Nanobody mutations against a molybdopterin synthase sulfur carrier subunit

The target is the molybdopterin synthase sulfur carrier subunit from Actinomycetota.

Target sequence: MTVTVRYFAGARAAAGVTTESREAASLAELVGQIVDDHGERLERVLTACSFLVDGTQTRDRSLVLSPGAVVDVLPPFAGG

Starting nanobody, numbered sequentially rather than by an antibody scheme: EVQLVESGGGVVQPGGSLRLSCAASGFTLSDYTMYWYRQAAGIERELIASIYRLGLTVYVDSVKGRFTISRDNSENTMYLQMNSLRAEDTGLYYCARYPPTGGRGSSGLAYWGQGTLVTVSS

Here is the predicted structure of the unmutated complex.
């Protein structure tokens, strides 16, 4: 089950890539993979992030992902 | 060689408690995100909880407030404390680790054990 991850702002800086593909069935699995691969800096940034899953914003990491889902990693916005 | 061995399953009545163990060998458990899955008869394995390297935990709604992940790094063992058990918690419980995908062969493969059976019956 392939999903696409897109990183924005401080999450992109911490991950060191703009986009990548992962095999994951839930947001929790996806997050575990990317923090294990990219390191502690990304893990700390993600504590403040929200995610867009196919355009729907969530902070719920237990969310199940559909095949081909696009996950945007969104650090907090400055206007917020 | 990476190995995971689950134990601690058994038969309990509704409202009871169990603590499952996941003994890891071949790697340092605290260097990876670790997961608990369960599988009821005739359905696919479902993620129920995870613990990240820095200690953040995530639980699915059906177990929040009842189950707690912990780990003992000196024993290289992860635990799942299960309280207020219900009939729907019956199933085979696995711990798992996903391999890193950067610079490796097959991505998305997980390491997991043979599972430990939990039966909650009234």
């Amino acid at each position: 089950m392939t999903v696409t991850v897109r990183y924005f702002a401080g999450a992109r800086a911490a991950a060191g890539v703009t986009t990548e593909s992962r095999e994951a069935a839930s947001l929790a699995e996806l997050v575990g993979q990317i923090v294990d691969d990219h390191g502690e800096r990304l893990e700390r940034v993600l504590t403040a992030c929200s995610f867009l899953v196919d355009g729907t914003q969530t902070r719920d990491r237990s969310l199940v992902l559909s095949p081909g889902a696009v996950v945007d990693v969104l650090p907090p916005f400055a206007g917020g | 060689e990476v190995q995971l061995v689950e134990s601690g399953g058994g038969v309990v009545q509704p409202g009871g408690s169990l603590r499952l163990s996941c003994a890891a060998s071949g790697f340092t458990l605290s260097d990876y995100t670790m997961y608990w899955y369960r599988q009821a008869a005739g359905i696919e394995r479902e993620l129920i909880a995870s613990i990240y390297r820095l200690g953040l935990t995530v639980y699915v709604d059906s177990v929040k407030g009842r189950f707690t992940i912990s780990r003992d790094n000196s024993e290289n063992t992860m635990y799942l404390q299960m309280n207020s058990l219900r009939a729907e918690d019956t199933g085979l419980y696995y711990c798992a680790r996903y391999p890193p995908t950067g610079g490796r062969g097959s991505s998305g493969l997980a390491y997991w054990g043979q599972g430990t059976l939990v039966t909650v019956s009234s």

All structures and outcomes here reflect a model's prediction of the interface, not laboratory measurement.

Step 1. Q: What does P99I+G105S, in CDR3, do to the starting nanobody? A: It is predicted to strengthen binding, and this design becomes the parent. Binder position 99 has no stable contact before or after, and S105 only grazes target S21. However, binder Y98 gains a hydrogen bond to target R22 and packing against D36, suggesting that the pair acts by repositioning the loop.

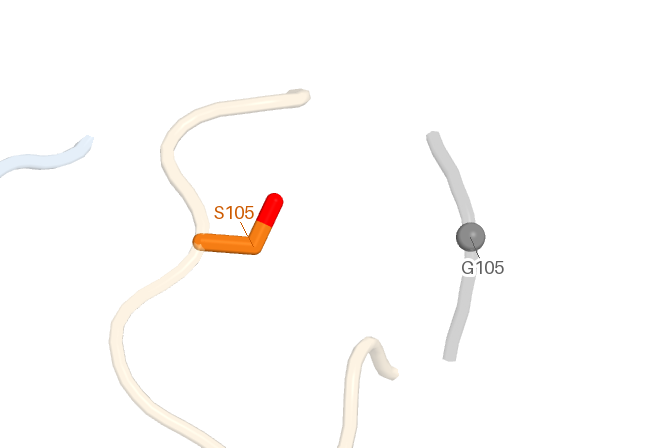
G105S, with the old binder laid onto the new pose, the old residue gray and the new orange; target residues, blue in close-ups, are too distant to appear here. Each close-up shows one of several predicted models, with close polar atoms joined by dashes; only those that persist from model to model count as bonds in the text.

Step 2. Q: How does Y98Q+R104K, also in CDR3, compare with the parent? A: It ranks worse. Binder Y98 hydrogen-bonds to target R22 and D37 and lies against Q33, D36 and D37, whereas glutamine only brushes E29 and Q33. Binder R104 rests on target V17 and E20 and bonds to the T19 backbone; lysine keeps the charge but merely grazes E23. Either mutation could be responsible.

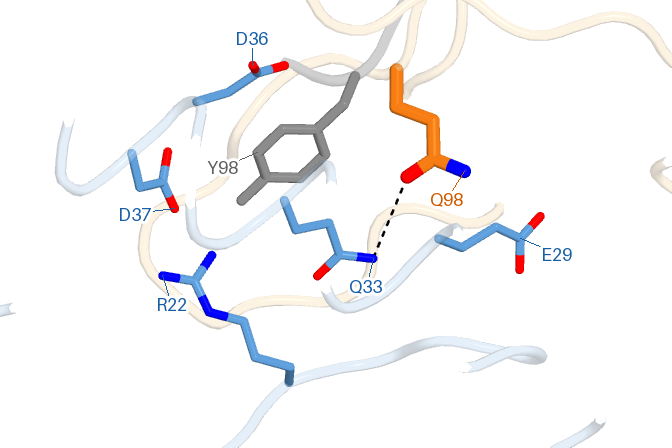
Y98Q with target R22, E29, Q33, D36 and D37.

Step 3. Q: What follows from R53E+R104Q, in CDR2 and CDR3? A: The pair is predicted to weaken binding greatly. Binder position 53 loses its hydrogen bond to the target V35 backbone and puts a negative charge near target D36 and E43, which probably repel it. Binder Q104 retains only the contact with target V17, so it may share the blame.

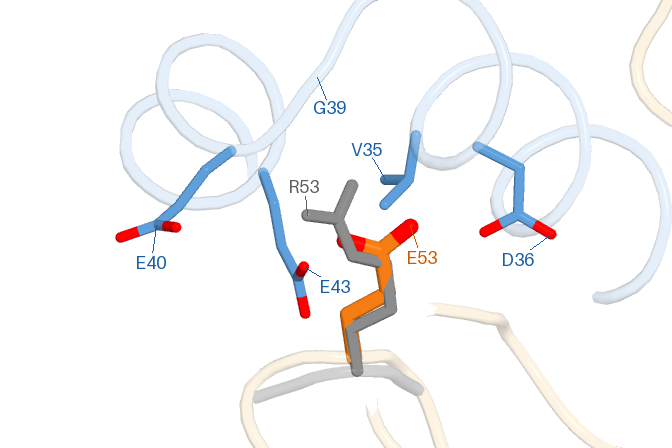
R53E with target V35, D36, G39, E40 and E43.

Step 4. Q: How does L54H+R104Y, in the same loops, fare? A: It is strongly disfavored by the calculation. Binder L54 lies against target E40, E43 and R44, presumably along their side-chain carbons. Histidine adds a hydrogen bond to E43 but gives up E40 and R44. Binder Y104 keeps target V17 while losing E20 and T19, so both sites engage less of the target.

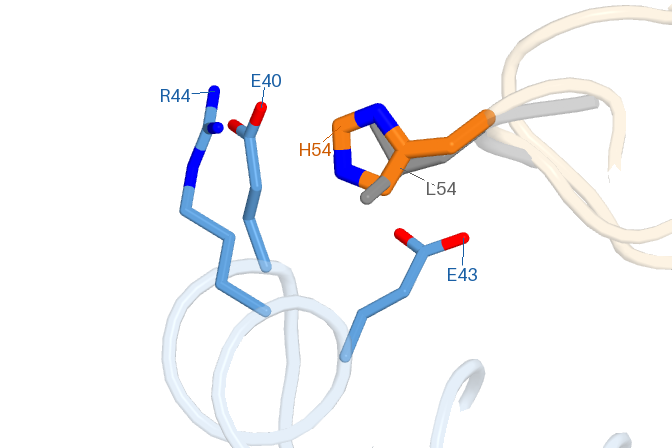
L54H with target E40, E43 and R44.

Step 5. Q: What is the effect of R104F+S106K in CDR3? A: It is predicted to be damaging. Phenylalanine retains none of the arginine's contacts, and its side chain cannot donate a hydrogen bond to the target T19 backbone. Binder K106 loses the serine's faint contact with target S21, R22 and E23. Nearby, binder P100 gains packing on target D37, while binder T101 loses a hydrogen bond to it.

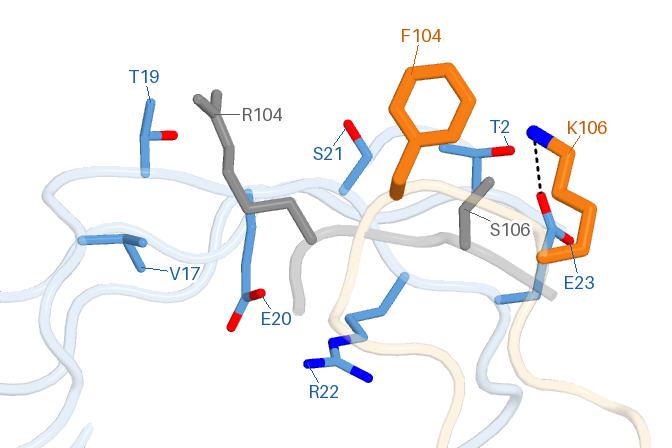
R104F+S106K with target residues including V17, T19, E20, S21, R22 and E23.

Step 6. Q: Where does A110M, late in CDR3, rank? A: It ranks better and is carried into the new parent. Neither alanine nor methionine makes a lasting target contact, and binder Y37 stops packing against target E29. The contacts do not explain the gain.

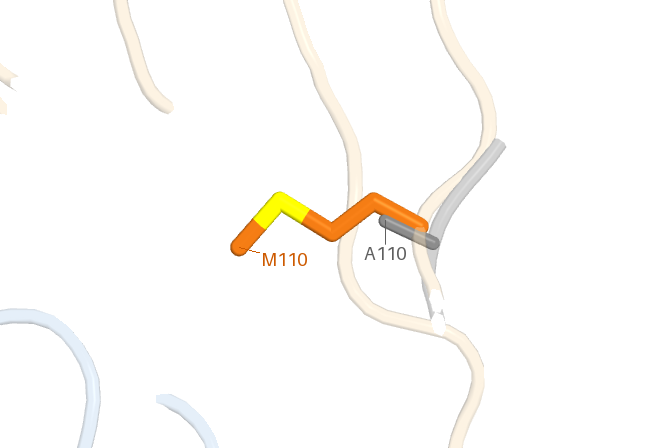
A110M, with no target residue near enough to draw.

Step 7. Q: What happens with T33Y+R104T, in CDR1 and CDR3? A: The design ranks far worse. In the parent, binder T33 sits against target G32 and hydrogen-bonds to D36 through both backbone and side chain, while binder R104 rests on target V17. The mutant cannot be placed reliably, so its contacts are unknown. Tyrosine may be too bulky so close to the helix, but its effect is not separated from that of R104T.

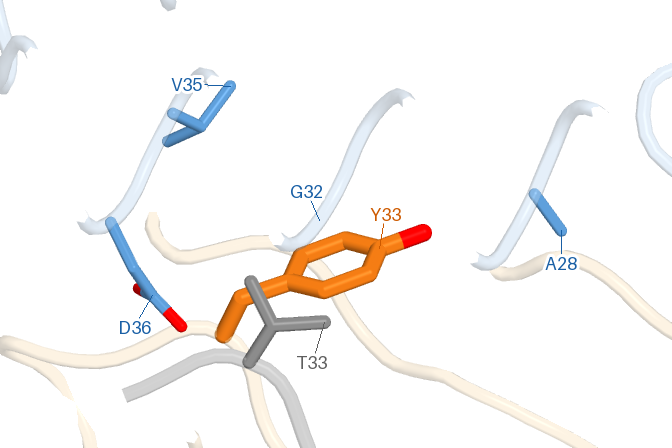
T33Y with target A28, G32, V35 and D36.

Step 8. Q: How is V58A, in CDR2, judged? A: It is predicted to weaken binding. Valine packs against R61 and S62 in a target loop, whereas alanine scarcely reaches R61. The smaller side chain probably leaves this patch poorly covered.

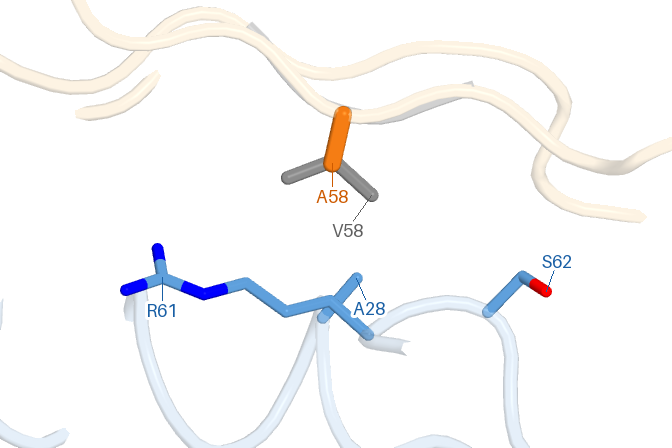
V58A with target A28, R61 and S62.

Step 9. Q: What does D31S do in CDR1? A: It is predicted to be tolerated, ranking about level with the parent, and is not kept. Neither residue holds a target contact, which may be why removing the charge matters little.

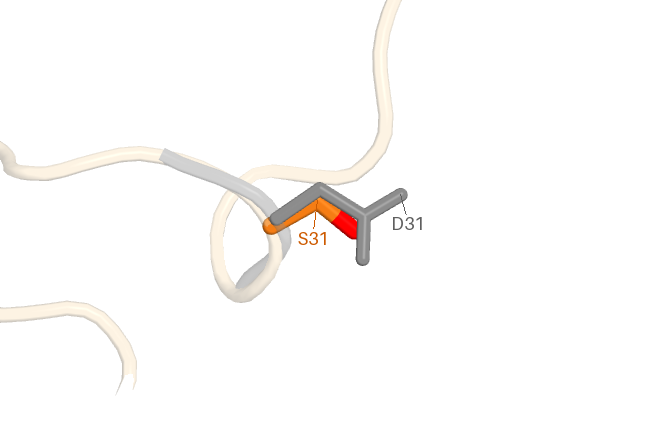
D31S, with no target residue within drawing distance.

Step 10. Q: How does the CDR2 pair Y52L+L54F fare? A: It is predicted to be very damaging. Binder Y52 hydrogen-bonds to the target A28 backbone and packs against V31, G32 and R61. Leucine, lacking the ring and hydroxyl, touches just V31 and E43. Binder F54 loses target R44, and binder R53 loses its bonds to target V35 and E43. New contacts from binder Y35 and L47 apparently do not compensate.

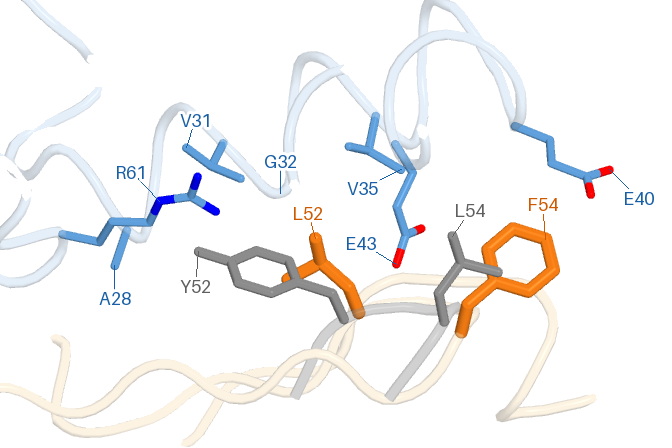
Y52L+L54F with target A28, V31, G32, V35, E40, E43 and R61.

Step 11. Q: What is the effect of L29I in CDR1? A: The rank is essentially unchanged, and the parent stays. Neither leucine nor its isomer engages the target steadily from this binder position, consistent with a neutral result.

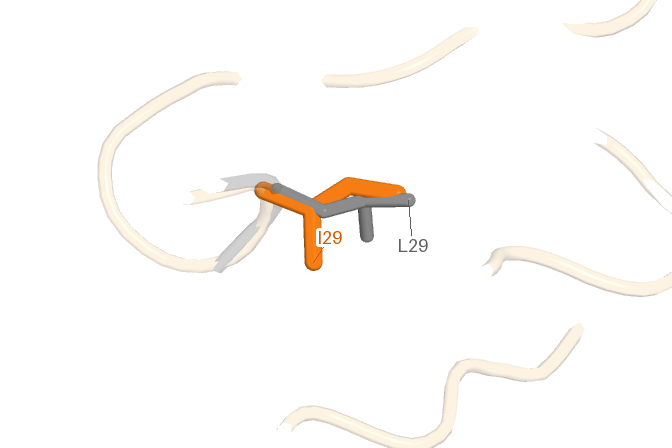
L29I, with no target residue close enough to show.

Step 12. Q: Where does L54I+L56F, in CDR2, rank? A: It ranks worse. Binder I54 keeps target E43 but loses E40 and R44, perhaps because isoleucine branches closer to the backbone. Binder F56 lies against target R61 just as leucine does, adding no partner. Hydrogen bonds from binder R53 to target V35 and from binder G103 to target R22 also disappear.

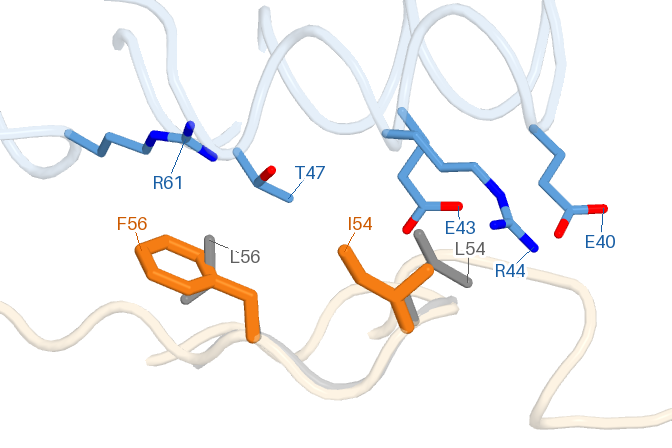
L54I+L56F with target E40, E43, R44, T47 and R61.

Step 13. Q: What follows from I99P+S105G, which restores the starting residues at these CDR3 positions? A: The reversal is disfavored by the calculation. Contacts at the mutated positions are unchanged, but binder Y98 returns to target E29, giving up its bonds to R22 and D37 and its packing on D36. This supports an indirect effect through the loop. Proline's restricted backbone is a plausible cause, though neither mutation is tested alone.

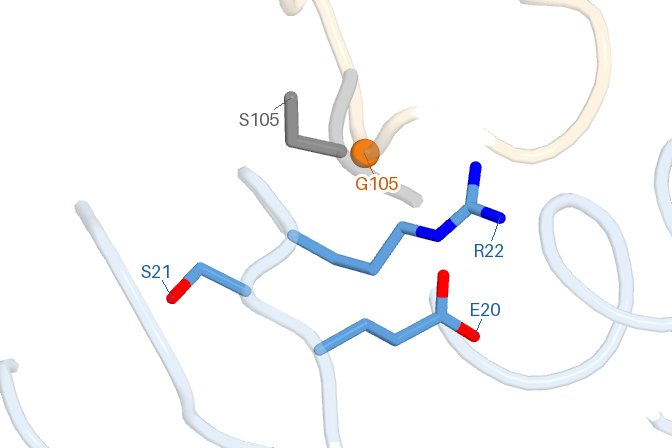
S105G with target E20, S21 and R22.

Step 14. Q: How does L54F fare on its own? A: It is predicted to weaken binding. The binder's phenylalanine keeps the packing and backbone hydrogen bond with target E43 but loses E40 and R44. Since both side chains are hydrophobic, shape seems to be what favors leucine. The drop is smaller than in step 10, suggesting that Y52L adds a cost there.

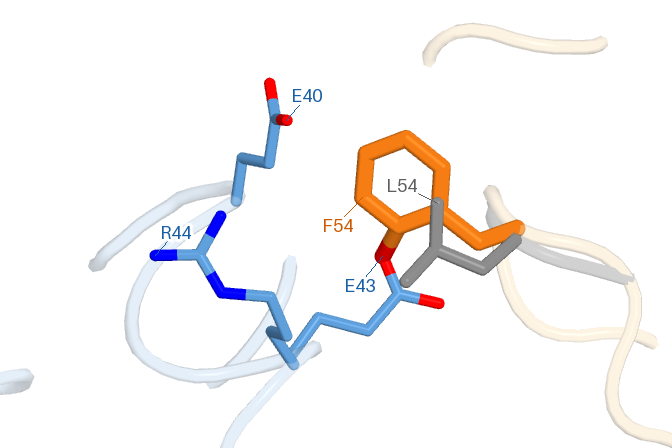
L54F with target E40, E43 and R44.

Step 15. Q: What does Y98L do in CDR3? A: A large loss of binding strength is predicted. Leucine packs against target G32 and Q33 but cannot replace the tyrosine's hydrogen bonds to R22 and D37. Backbone bonds from binder G102 to target D37 and from binder G103 to target R22 vanish too, so Y98 probably helps hold the rest of the loop in place.

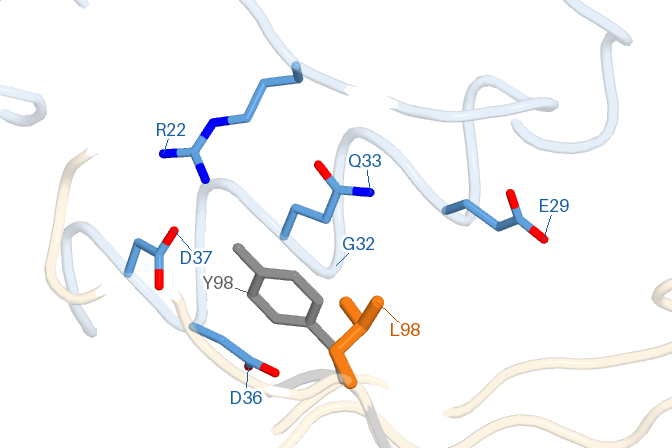
Y98L with target R22, E29, G32, Q33, D36 and D37.

Step 16. Q: How is L54I+R104G, spanning CDR2 and CDR3, judged? A: The calculation strongly disfavors it. Binder I54 again loses target E40 and R44, and neighboring binder R53 loses its bonds to target V35 and E43. Binder G104 leaves target V17 and only skims R22 and H38. Glycine may also loosen CDR3, where G102 loses its bond to target D37 despite some new packing elsewhere in the loop.

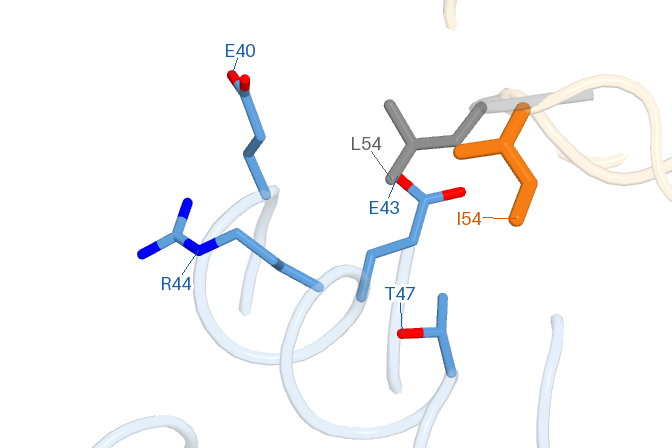
L54I with target E40, E43, R44 and T47.

Step 17. Q: What happens with L29I+L56A, in CDR1 and CDR2? A: The pair is predicted to be advantageous and joins the parent. Binder position 29 still has no stable target contact, and A56 gives up the leucine's packing on target R61. Binder Y52 also leaves R61, and binder L54 leaves target R44. Because L29I alone is neutral, L56A probably drives the gain, at least alongside I29, but these lost contacts do not explain why.

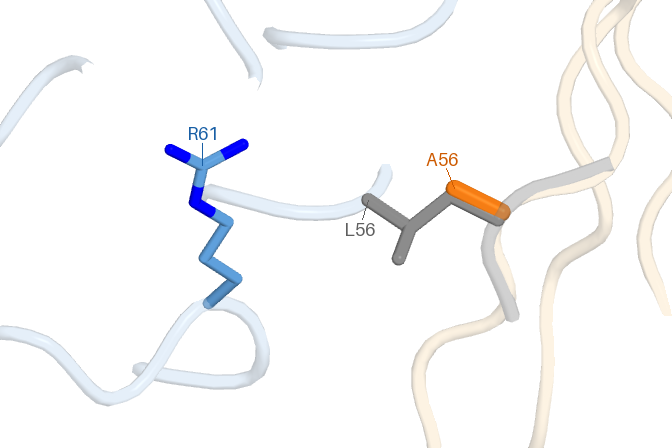
L56A with target R61.

Step 18. Q: Where does Y98P, in CDR3, rank? A: It ranks far worse, and the parent stays. Proline makes only glancing contact with target D36, in place of the tyrosine's bonds to R22 and D37 and its packing along the helix. It lacks the reach and polar tip that this site seems to need. Binder L54 regains target R44, which does not rescue the design.

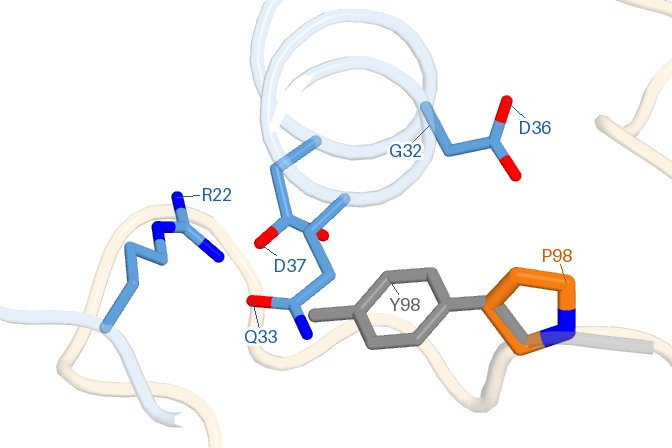
Y98P with target R22, G32, Q33, D36 and D37.

The best design comes from step 17 and carries L29I+L56A+P99I+G105S+A110M. It ranks far better than the starting nanobody, and its interface is predicted with confidence.

Final sequence: EVQLVESGGGVVQPGGSLRLSCAASGFTISDYTMYWYRQAAGIERELIASIYRLGATVYVDSVKGRFTISRDNSENTMYLQMNSLRAEDTGLYYCARYIPTGGRSSSGLMYWGQGTLVTVSS

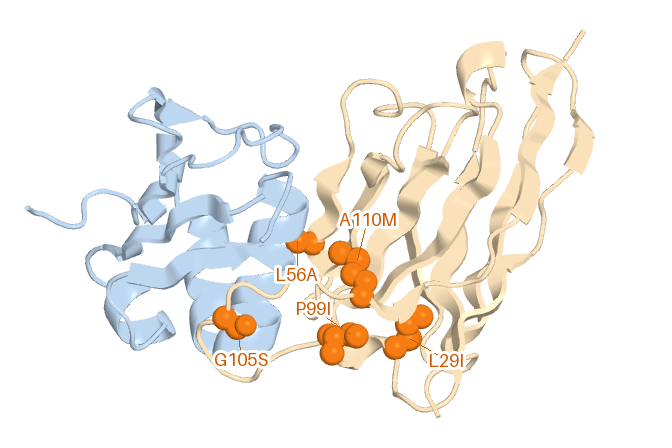
The whole final complex, with the target pale blue, the binder pale orange and side chains that differ from the start as orange spheres.

The predictions favor a binder that covers the target's acidic helical surface from A28 to E43 with close packing and hydrogen bonds. The clearest preference is for tyrosine at binder position 98, lying against target Q33, D36 and D37 and bonding to R22 and D37. The binder pair I99 and S105 appears to support that arrangement, while binder T101, G102 and G103 add bonds to the same patch. Arginine at binder 104 reaches target V17 and the T19 backbone; every design replacing it ranks lower, though each carries another mutation.

In CDR2, the calculation favors leucine at 54 against target E40 and E43, valine over alanine at 58 against target R61 and S62, and probably a small residue at 56. Tyrosine at binder 52 offers a hydrogen bond to the target A28 backbone, and a small polar threonine at binder 33 suits target G32 and D36. Binder Y35 and Y37 bond to target E29, but no step tests them.

The predictions argue against removing the aromatic, hydrogen-bonding side chain at binder 98, shrinking 58 or placing phenylalanine at 54. Paired mutations also caution against isoleucine or histidine at 54, leucine at 52, bulk at 33, and a negative charge at 53 beside target D36 and E43. The favored mutations all leave residues with little or no target contact, so the modelled gains here come from keeping the main contact residues and varying their surroundings.